User: The starting design is an antibody Fv against a DinI family protein from Enterobacterales. How does it sit on the target?

Target: MRVEVLFDKQAKVSQPVMAALANELQKKISPQFPNARFRVASSSSTLLQVTGTKDETEYQSIQSIIQEIWEDDSWVPVN

Starting design: VH: QVQLVQSGAEVKKPGASVKVSCKASGYTVTDYPMHWVRQAPGQGLEWMGYIYPDDGDANYHQNFKDRVTMTRDTSISTAYMELSRLRSDDTAVYYCARGATEKIEIQTMAPWGQGTTVTVSS VL: DIVMSQSPSSLSASVGDRVTITCKSSQSLTGERGVLVPIAWYQQKPGKSPKLLIYWAVFRLSGVPDRFSGSGSGTDFTLTISSLQPEDFATYYCQQGNGGVTFGQGTKLEIK

This is the structural model for those sequences.
Amino acid sequence: MRVEVLFDKQAKVSQPVMAALANELQKKISPQFPNARFRVASSSSTLLQVTGTKDETEYQSIQSIIQEIWEDDSWVPVN
Amino acid sequence: QVQLVQSGAEVKKPGASVKVSCKASGYTVTDYPMHWVRQAPGQGLEWMGYIYPDDGDANYHQNFKDRVTMTRDTSISTAYMELSRLRSDDTAVYYCARGATEKIEIQTMAPWGQGTTVTVSS
Amino acid sequence: DIVMSQSPSSLSASVGDRVTITCKSSQSLTGERGVLVPIAWYQQKPGKSPKLLIYWAVFRLSGVPDRFSGSGSGTDFTLTISSLQPEDFATYYCQQGNGGVTFGQGTKLEIK
């Protein structure tokens, strides 16, 4: 399983925020999916991709975790 | 309670400028971008740009780049949008809107201010 | 700019109906299974400011009724209201957030 989040460069998401997102994805997903790989980076497009899930149930579990991460800002670095 | 409260309606003549204010409360204003969106009568939504209040960095849509200035005063939690060289087709409701989530949710907007009607007529 | 085209431009429906509003992007937003894209849906009632309903094409914002759902992939994105309520009459806008912001032209939903 691979979880990849890309941000368009024009969005200007900082490197500390991207690193914190990668750590939070790993923290929340790896307990159930220990072989999952994570990438957060800048690109020419903004997207979130989950590949290598076994079935729809597994995909929906990952989506629920990701939504919780987006809606809980306690992990976002304070500057 | 997160709130965005905008300045009152404006009536302007062609060639003038307008400066709309947006006072934020209930959150840390330097952690979220502030977007400006307008809506001409009977028309859809048109994105004008955003400002990040922390450093004042602004990103303008190309259609407004030469006429718009977005600023802020973090001491009073207030963002501003100034549009110069007004034309009759600048008649619209102007909204401020906060980025929906802190730093990670780009370019989605919640909440929105109540809107400021700007009328440009000779 | 990525152009967002909504259909229909207007729609009349009865309370209890299932309503579907479609938004098509001028470029593929890579909407294959397992890909989430920066599509949002907004509701705007007459004389009011827009209200965010859906983000990342499929995530319903906390506090939005569960009759609202988002879906889509590639160039085609859909907002669905599973059982229309009287308070749902409004204009609905899709929005893309890839590189810049563009809105669809809106869909006016009228209750019969």

Model: VL CDR-L1 runs along a target strand, with VL G34 and L36 forming backbone hydrogen bonds to target V50 and L48. VL Y55, W56 and F59 gather around the helix bearing target W70. In CDR-H3, VH I104 also meets W70, VH K103 rests against target V17 and V76, and VH E102 lies near target D73. Numbering is sequential along each chain. Every structure and binding outcome here comes from prediction, with nothing measured.

User: What happens with VL R60S and G99A together?

Model: Predicted affinity is about unchanged, so the start remains the parent, the best design so far. VL S60 keeps the hydrogen bond to target Q67, which uses the binder's backbone and needs no arginine. VL A99 loses glycine's backbone bond to target D8, while VL N98 trades contact with target S45 for a backbone bond to T46, perhaps compensating.

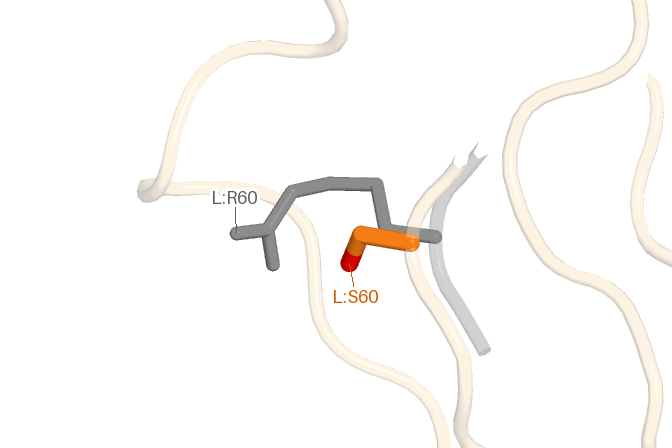
VL R60S, old side chain gray and new orange, with no target residue (blue in other close-ups) near enough to draw. Only one of the repeated predictions is pictured each time, with dashes for its possible hydrogen bonds; some don't hold up in repeat predictions, and the text doesn't count them.

User: And VL L36Q?

Model: This swap is predicted to boost binding and is carried forward. Glutamine keeps leucine's backbone bond and packing with target L48, and adds a hydrogen bond to Q63 on the target helix. An amide plausibly suits this spot, where a hydrophobic residue borders a polar one.

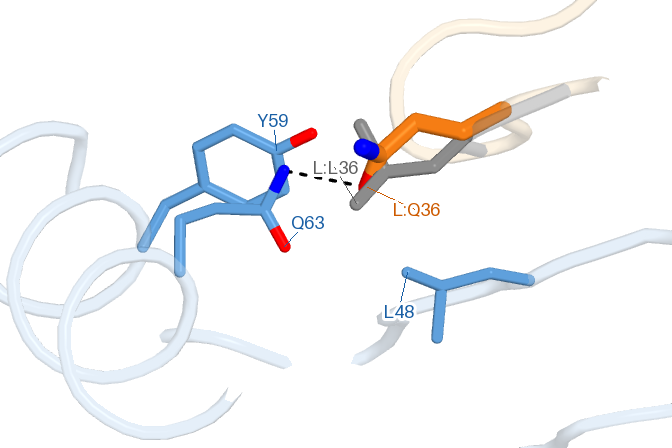
VL L36Q with target L48, Y59 and Q63.

User: How about VL T30S with G34F, both in CDR-L1?

Model: The pair scores far below the parent. VL T30 has no stable target contact there, while VL G34 bonds to the backbone of target V50. The variant cannot be placed reliably, so contacts do not explain the drop, and neither swap can be singled out.

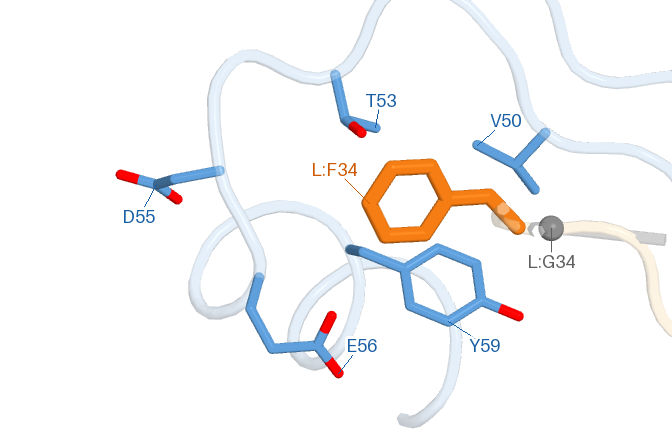
VL G34F with target V50, T53, D55, E56 and Y59.

User: What do VH K103S and I106L do in CDR-H3?

Model: Predicted affinity decreases sharply, and the binding pose becomes uncertain. In the parent, VH K103 lies against target V17 and V76 and bonds to the backbone of P77, while VH I106 makes no consistent contact. Serine is probably too short to replace lysine, though the trial does not separate the swaps.

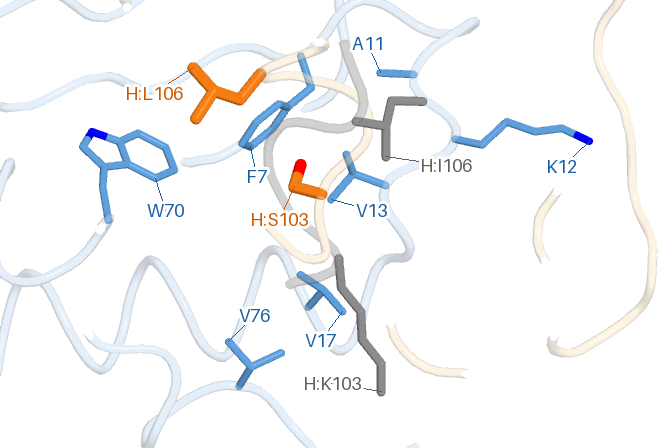
VH K103S and I106L laid onto the parent's pose, with target residues including A11, V17, W70 and V76.

User: What about VH I106Y with VL F59S?

Model: Together they are predicted to diminish binding greatly, leaving no dependable pose. VL F59 in CDR-L2 covers target L48, Q63, I66, Q67 and W70, a surface serine could hardly span. A bulky tyrosine at VH 106, where isoleucine has no regular partner, may also contribute.

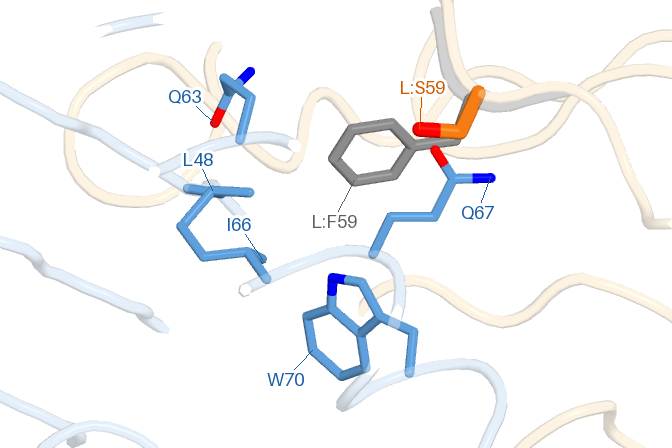
VL F59S laid onto the parent's pose, with target L48, Q63, I66, Q67 and W70.

User: And VL Y55W with R60Y?

Model: This variant scores far below the parent, with no trustworthy placement. The framework residue VL Y55 contacts target W70 and E71 and hydrogen-bonds to E71, while VL R60 bonds to target Q67 through its backbone. Tryptophan lacks tyrosine's hydroxyl, and either new ring might crowd the helix.

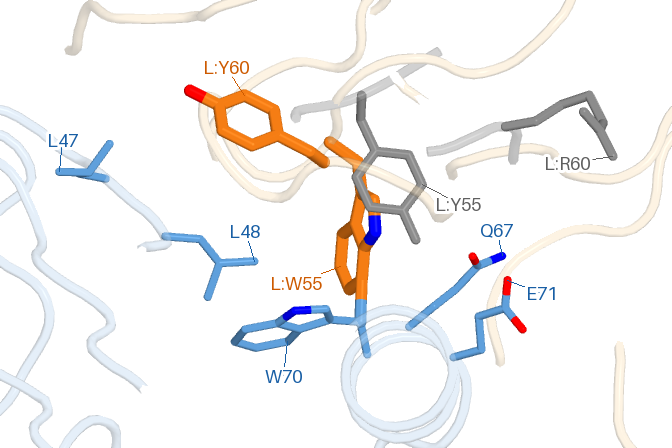
VL Y55W and R60Y with target L47, L48, Q67, W70 and E71.

User: How does VH I104P with VL Q36F fare?

Model: Predicted affinity decreases steeply, and no clear pose emerges. VH I104 sits among target F7, V17, W70 and W75, and proline could both reduce that hydrophobic contact and bend the loop. Phenylalanine at VL 36 cannot make glutamine's hydrogen bond to target Q63. Either swap could be responsible.

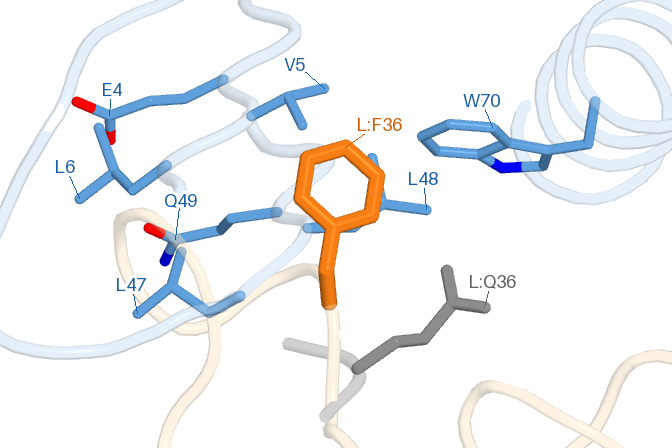
VL Q36F laid onto the parent's pose, with target residues including L47, L48, Q49 and W70.

User: What if VH E102K is paired with VL G34F?

Model: The pair scores above the parent, and both swaps are kept. VH K102 touches target D73 and V76 as glutamate does, but no longer sets a negative charge beside D73. VL F34 retains the backbone bond to target V50 and adds packing against V50, T53, K54, D55, E56 and Y59. Charge relief and added surface may both help.

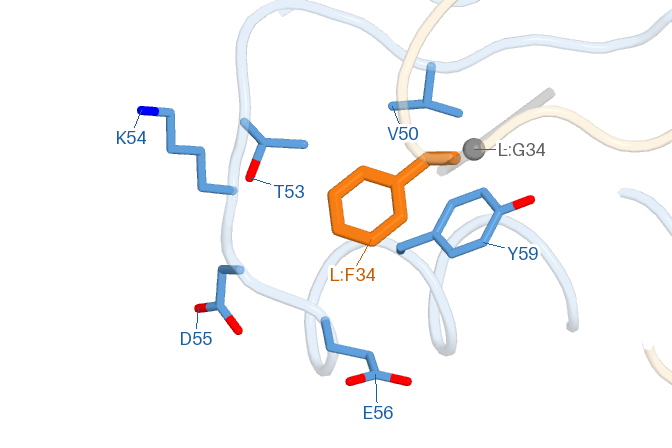
VL G34F with target V50, T53, K54, D55, E56 and Y59.

User: What does going back with VL Q36L do now?

Model: It scores about level with the parent, so glutamine stays. Leucine gives up the hydrogen bond to target Q63 but still touches L48 and Q63 and keeps the backbone pairing. Glutamine's earlier advantage apparently depends on the surrounding design.

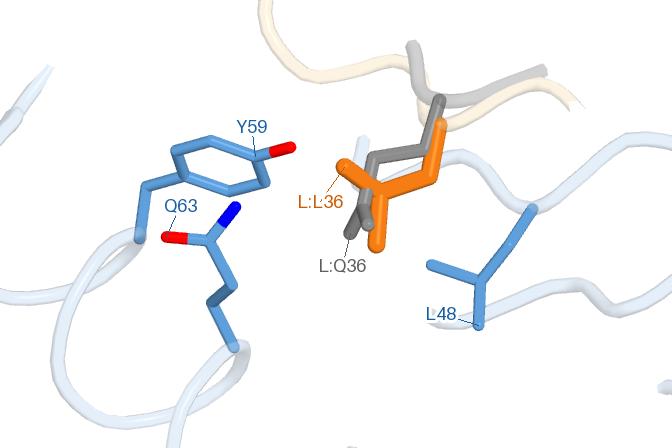
VL Q36L with target L48, Y59 and Q63.

User: And VL Q36F by itself?

Model: That is predicted to diminish binding. Phenylalanine keeps the contacts with target L48 and loses the bond to Q63, but so does leucine without penalty. Bulk is the likelier cause, since nearby VL F34 also loses contact with target K54 and E56.

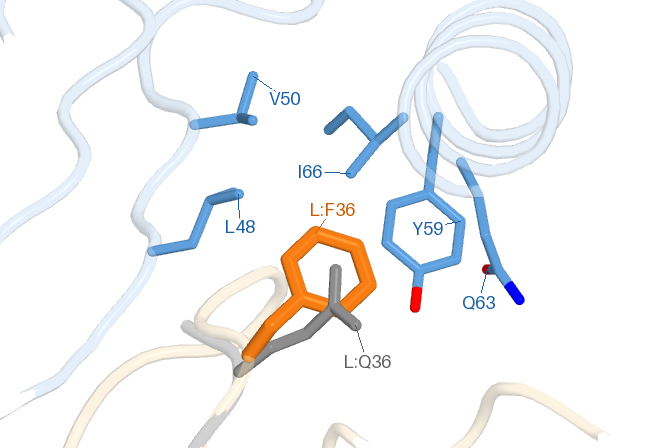
VL Q36F with target L48, V50, Y59, Q63 and I66.

User: What about VL V37E, next door?

Model: Predicted affinity decreases. Valine only grazes target T46 and L47, and glutamate finds no lasting partner. VL F34 also loses its packing with target T53 and K54, suggesting that the charged residue unsettles CDR-L1.

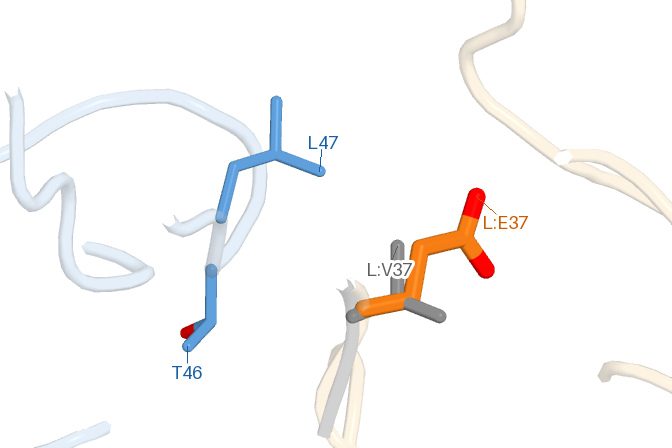
VL V37E with target T46 and L47.

User: How does VL T30S do alone?

Model: It scores above the parent and is carried forward. Neither threonine nor serine holds a target contact, so the contacts do not explain the gain. This design differs from the much poorer VL T30S and G34F variant only by VH E102K, which shows how much that swap matters in this setting.

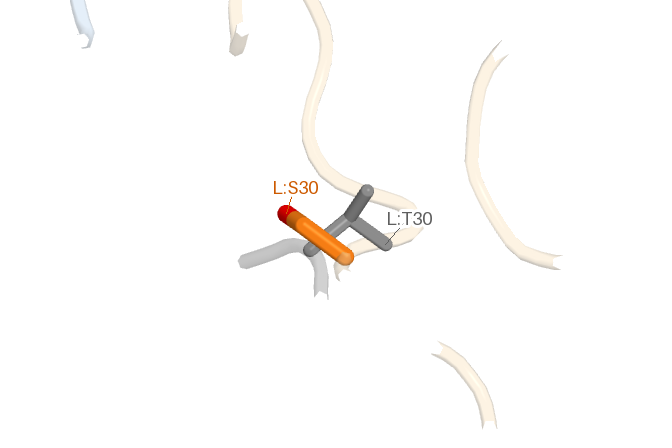
VL T30S, with no target residue near enough to draw.

User: And VL F34M?

Model: Methionine is predicted to diminish binding greatly. The backbone bond to target V50 and the contact with Y59 survive, but packing against V50, T53, K54 and E56 disappears. A broad, rigid ring seems to cover this patch better than a flexible chain.

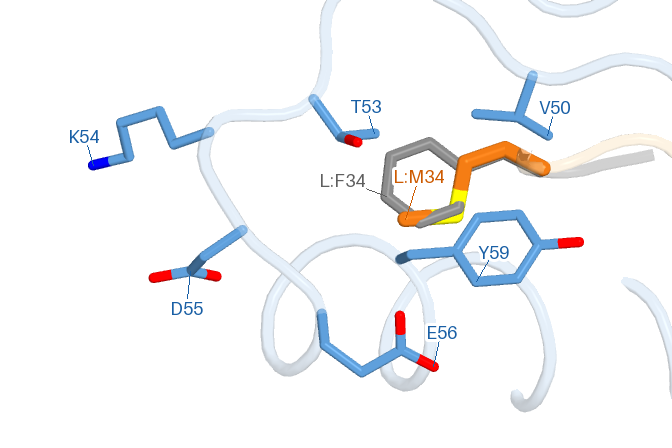
VL F34M with target V50, T53, K54, D55, E56 and Y59.

User: What happens with VH K102D?

Model: It scores far below the parent and has no reliable pose. Lysine lies against target D73 and V76, whereas aspartate is shorter and brings back a negative charge. Repulsion from D73 is a likely reason, and it fits glutamate's poorer showing too.

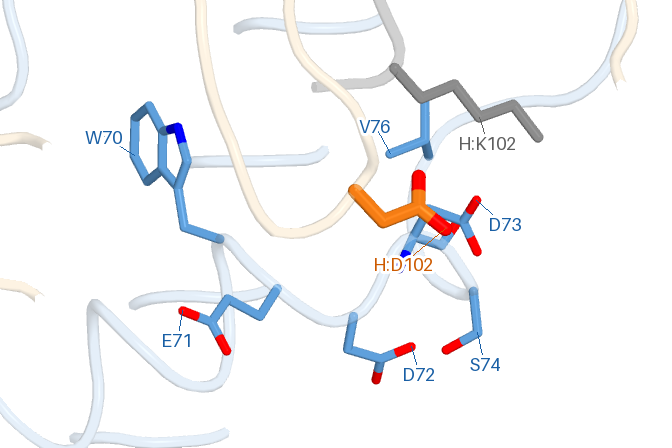
VH K102D laid onto the parent's pose, with target W70, E71, D72, D73, S74 and V76.

User: What about VL L29F with Q36L?

Model: Predicted affinity increases, and this becomes the parent. VL 29 has no settled target contact with either side chain, and VL L36 keeps its hold on target L48 while losing Q63. Hydrogen bonds appear elsewhere: VH Y32 to target D73, the VH I104 backbone to target W70, and the VL V35 backbone to target Y59. Some packing on target A11, K12 and T46 is lost. Since VL Q36L alone is neutral in an earlier parent, VL F29 may be adjusting the loop, but it is not tested alone.

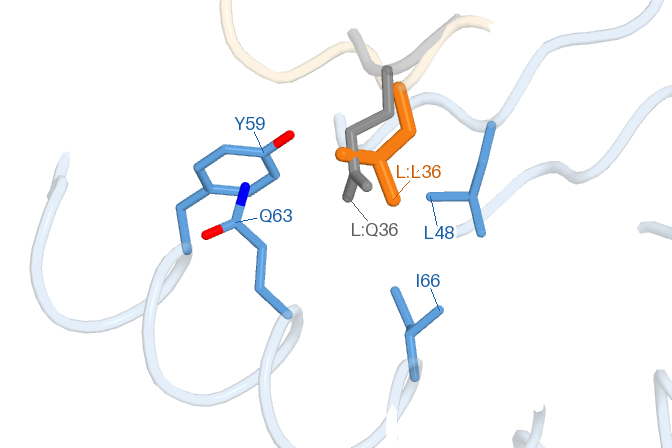
VL Q36L with target L48, Y59, Q63 and I66.

User: And VH I106Y with VL L36W?

Model: The pair scores far below the parent. VL W36 reaches beyond target L48 to Q49, V50, Y59, Q63 and I66, with hydrogen bonds to Y59 and Q63. However, VH 106 shifts from target W70 to A11, VH I104 loses its bond to W70, and VH D57 loses its salt bridge to target K12. Extra local contact may come at the expense of the wider fit, though neither swap is isolated.

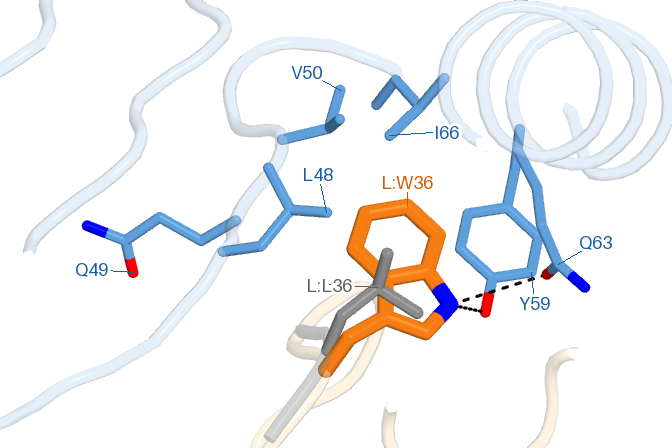
VL L36W with target L48, Q49, V50, Y59, Q63 and I66.

User: Which design is best overall?

Model: The one carrying VH E102K with VL L29F, T30S and G34F, and with VL 36 back at leucine. It scores far above the start, and its interface is predicted with confidence.

Final design: VH: QVQLVQSGAEVKKPGASVKVSCKASGYTVTDYPMHWVRQAPGQGLEWMGYIYPDDGDANYHQNFKDRVTMTRDTSISTAYMELSRLRSDDTAVYYCARGATKKIEIQTMAPWGQGTTVTVSS VL: DIVMSQSPSSLSASVGDRVTITCKSSQSFSGERFVLVPIAWYQQKPGKSPKLLIYWAVFRLSGVPDRFSGSGSGTDFTLTISSLQPEDFATYYCQQGNGGVTFGQGTKLEIK

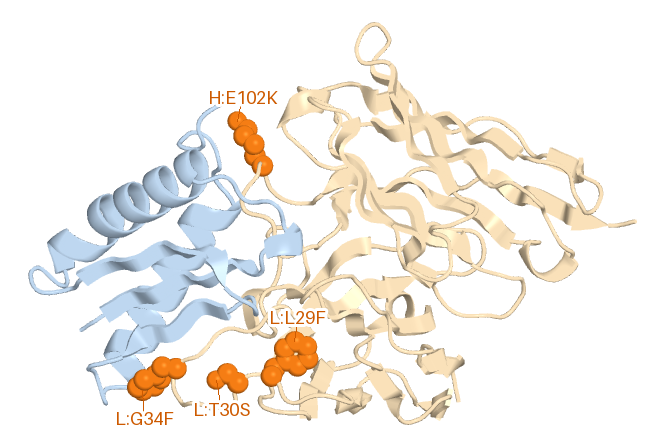
The whole final complex, target pale blue and binder pale orange, with side chains that differ from the start as orange spheres.

User: What does this target want from a binder?

Model: The predictions favor backbone pairing from VL 34 and 36 to target V50 and L48, with phenylalanine at VL 34 covering the patch between target V50 and Y59. They favor a medium-sized leucine or glutamine at VL 36, and lysine at VH 102 beside target D73. VL S30, and possibly VL F29, help without steady contact.

The best design also keeps aromatic VL Y55, W56 and F59 along the target helix, hydrophobic VH I104 and I106 against target W70, and the long VH K103 across target V17 and V76. Support for these is less direct, since VL W56 is never varied and the others change only in pairs.

The predictions argue against an acidic residue at VH 102 or VL 37, methionine at VL 34 and phenylalanine at VL 36. On the weaker evidence of paired swaps, they also disfavor tryptophan at VL 36, proline at VH 104 and tyrosine at VH 106.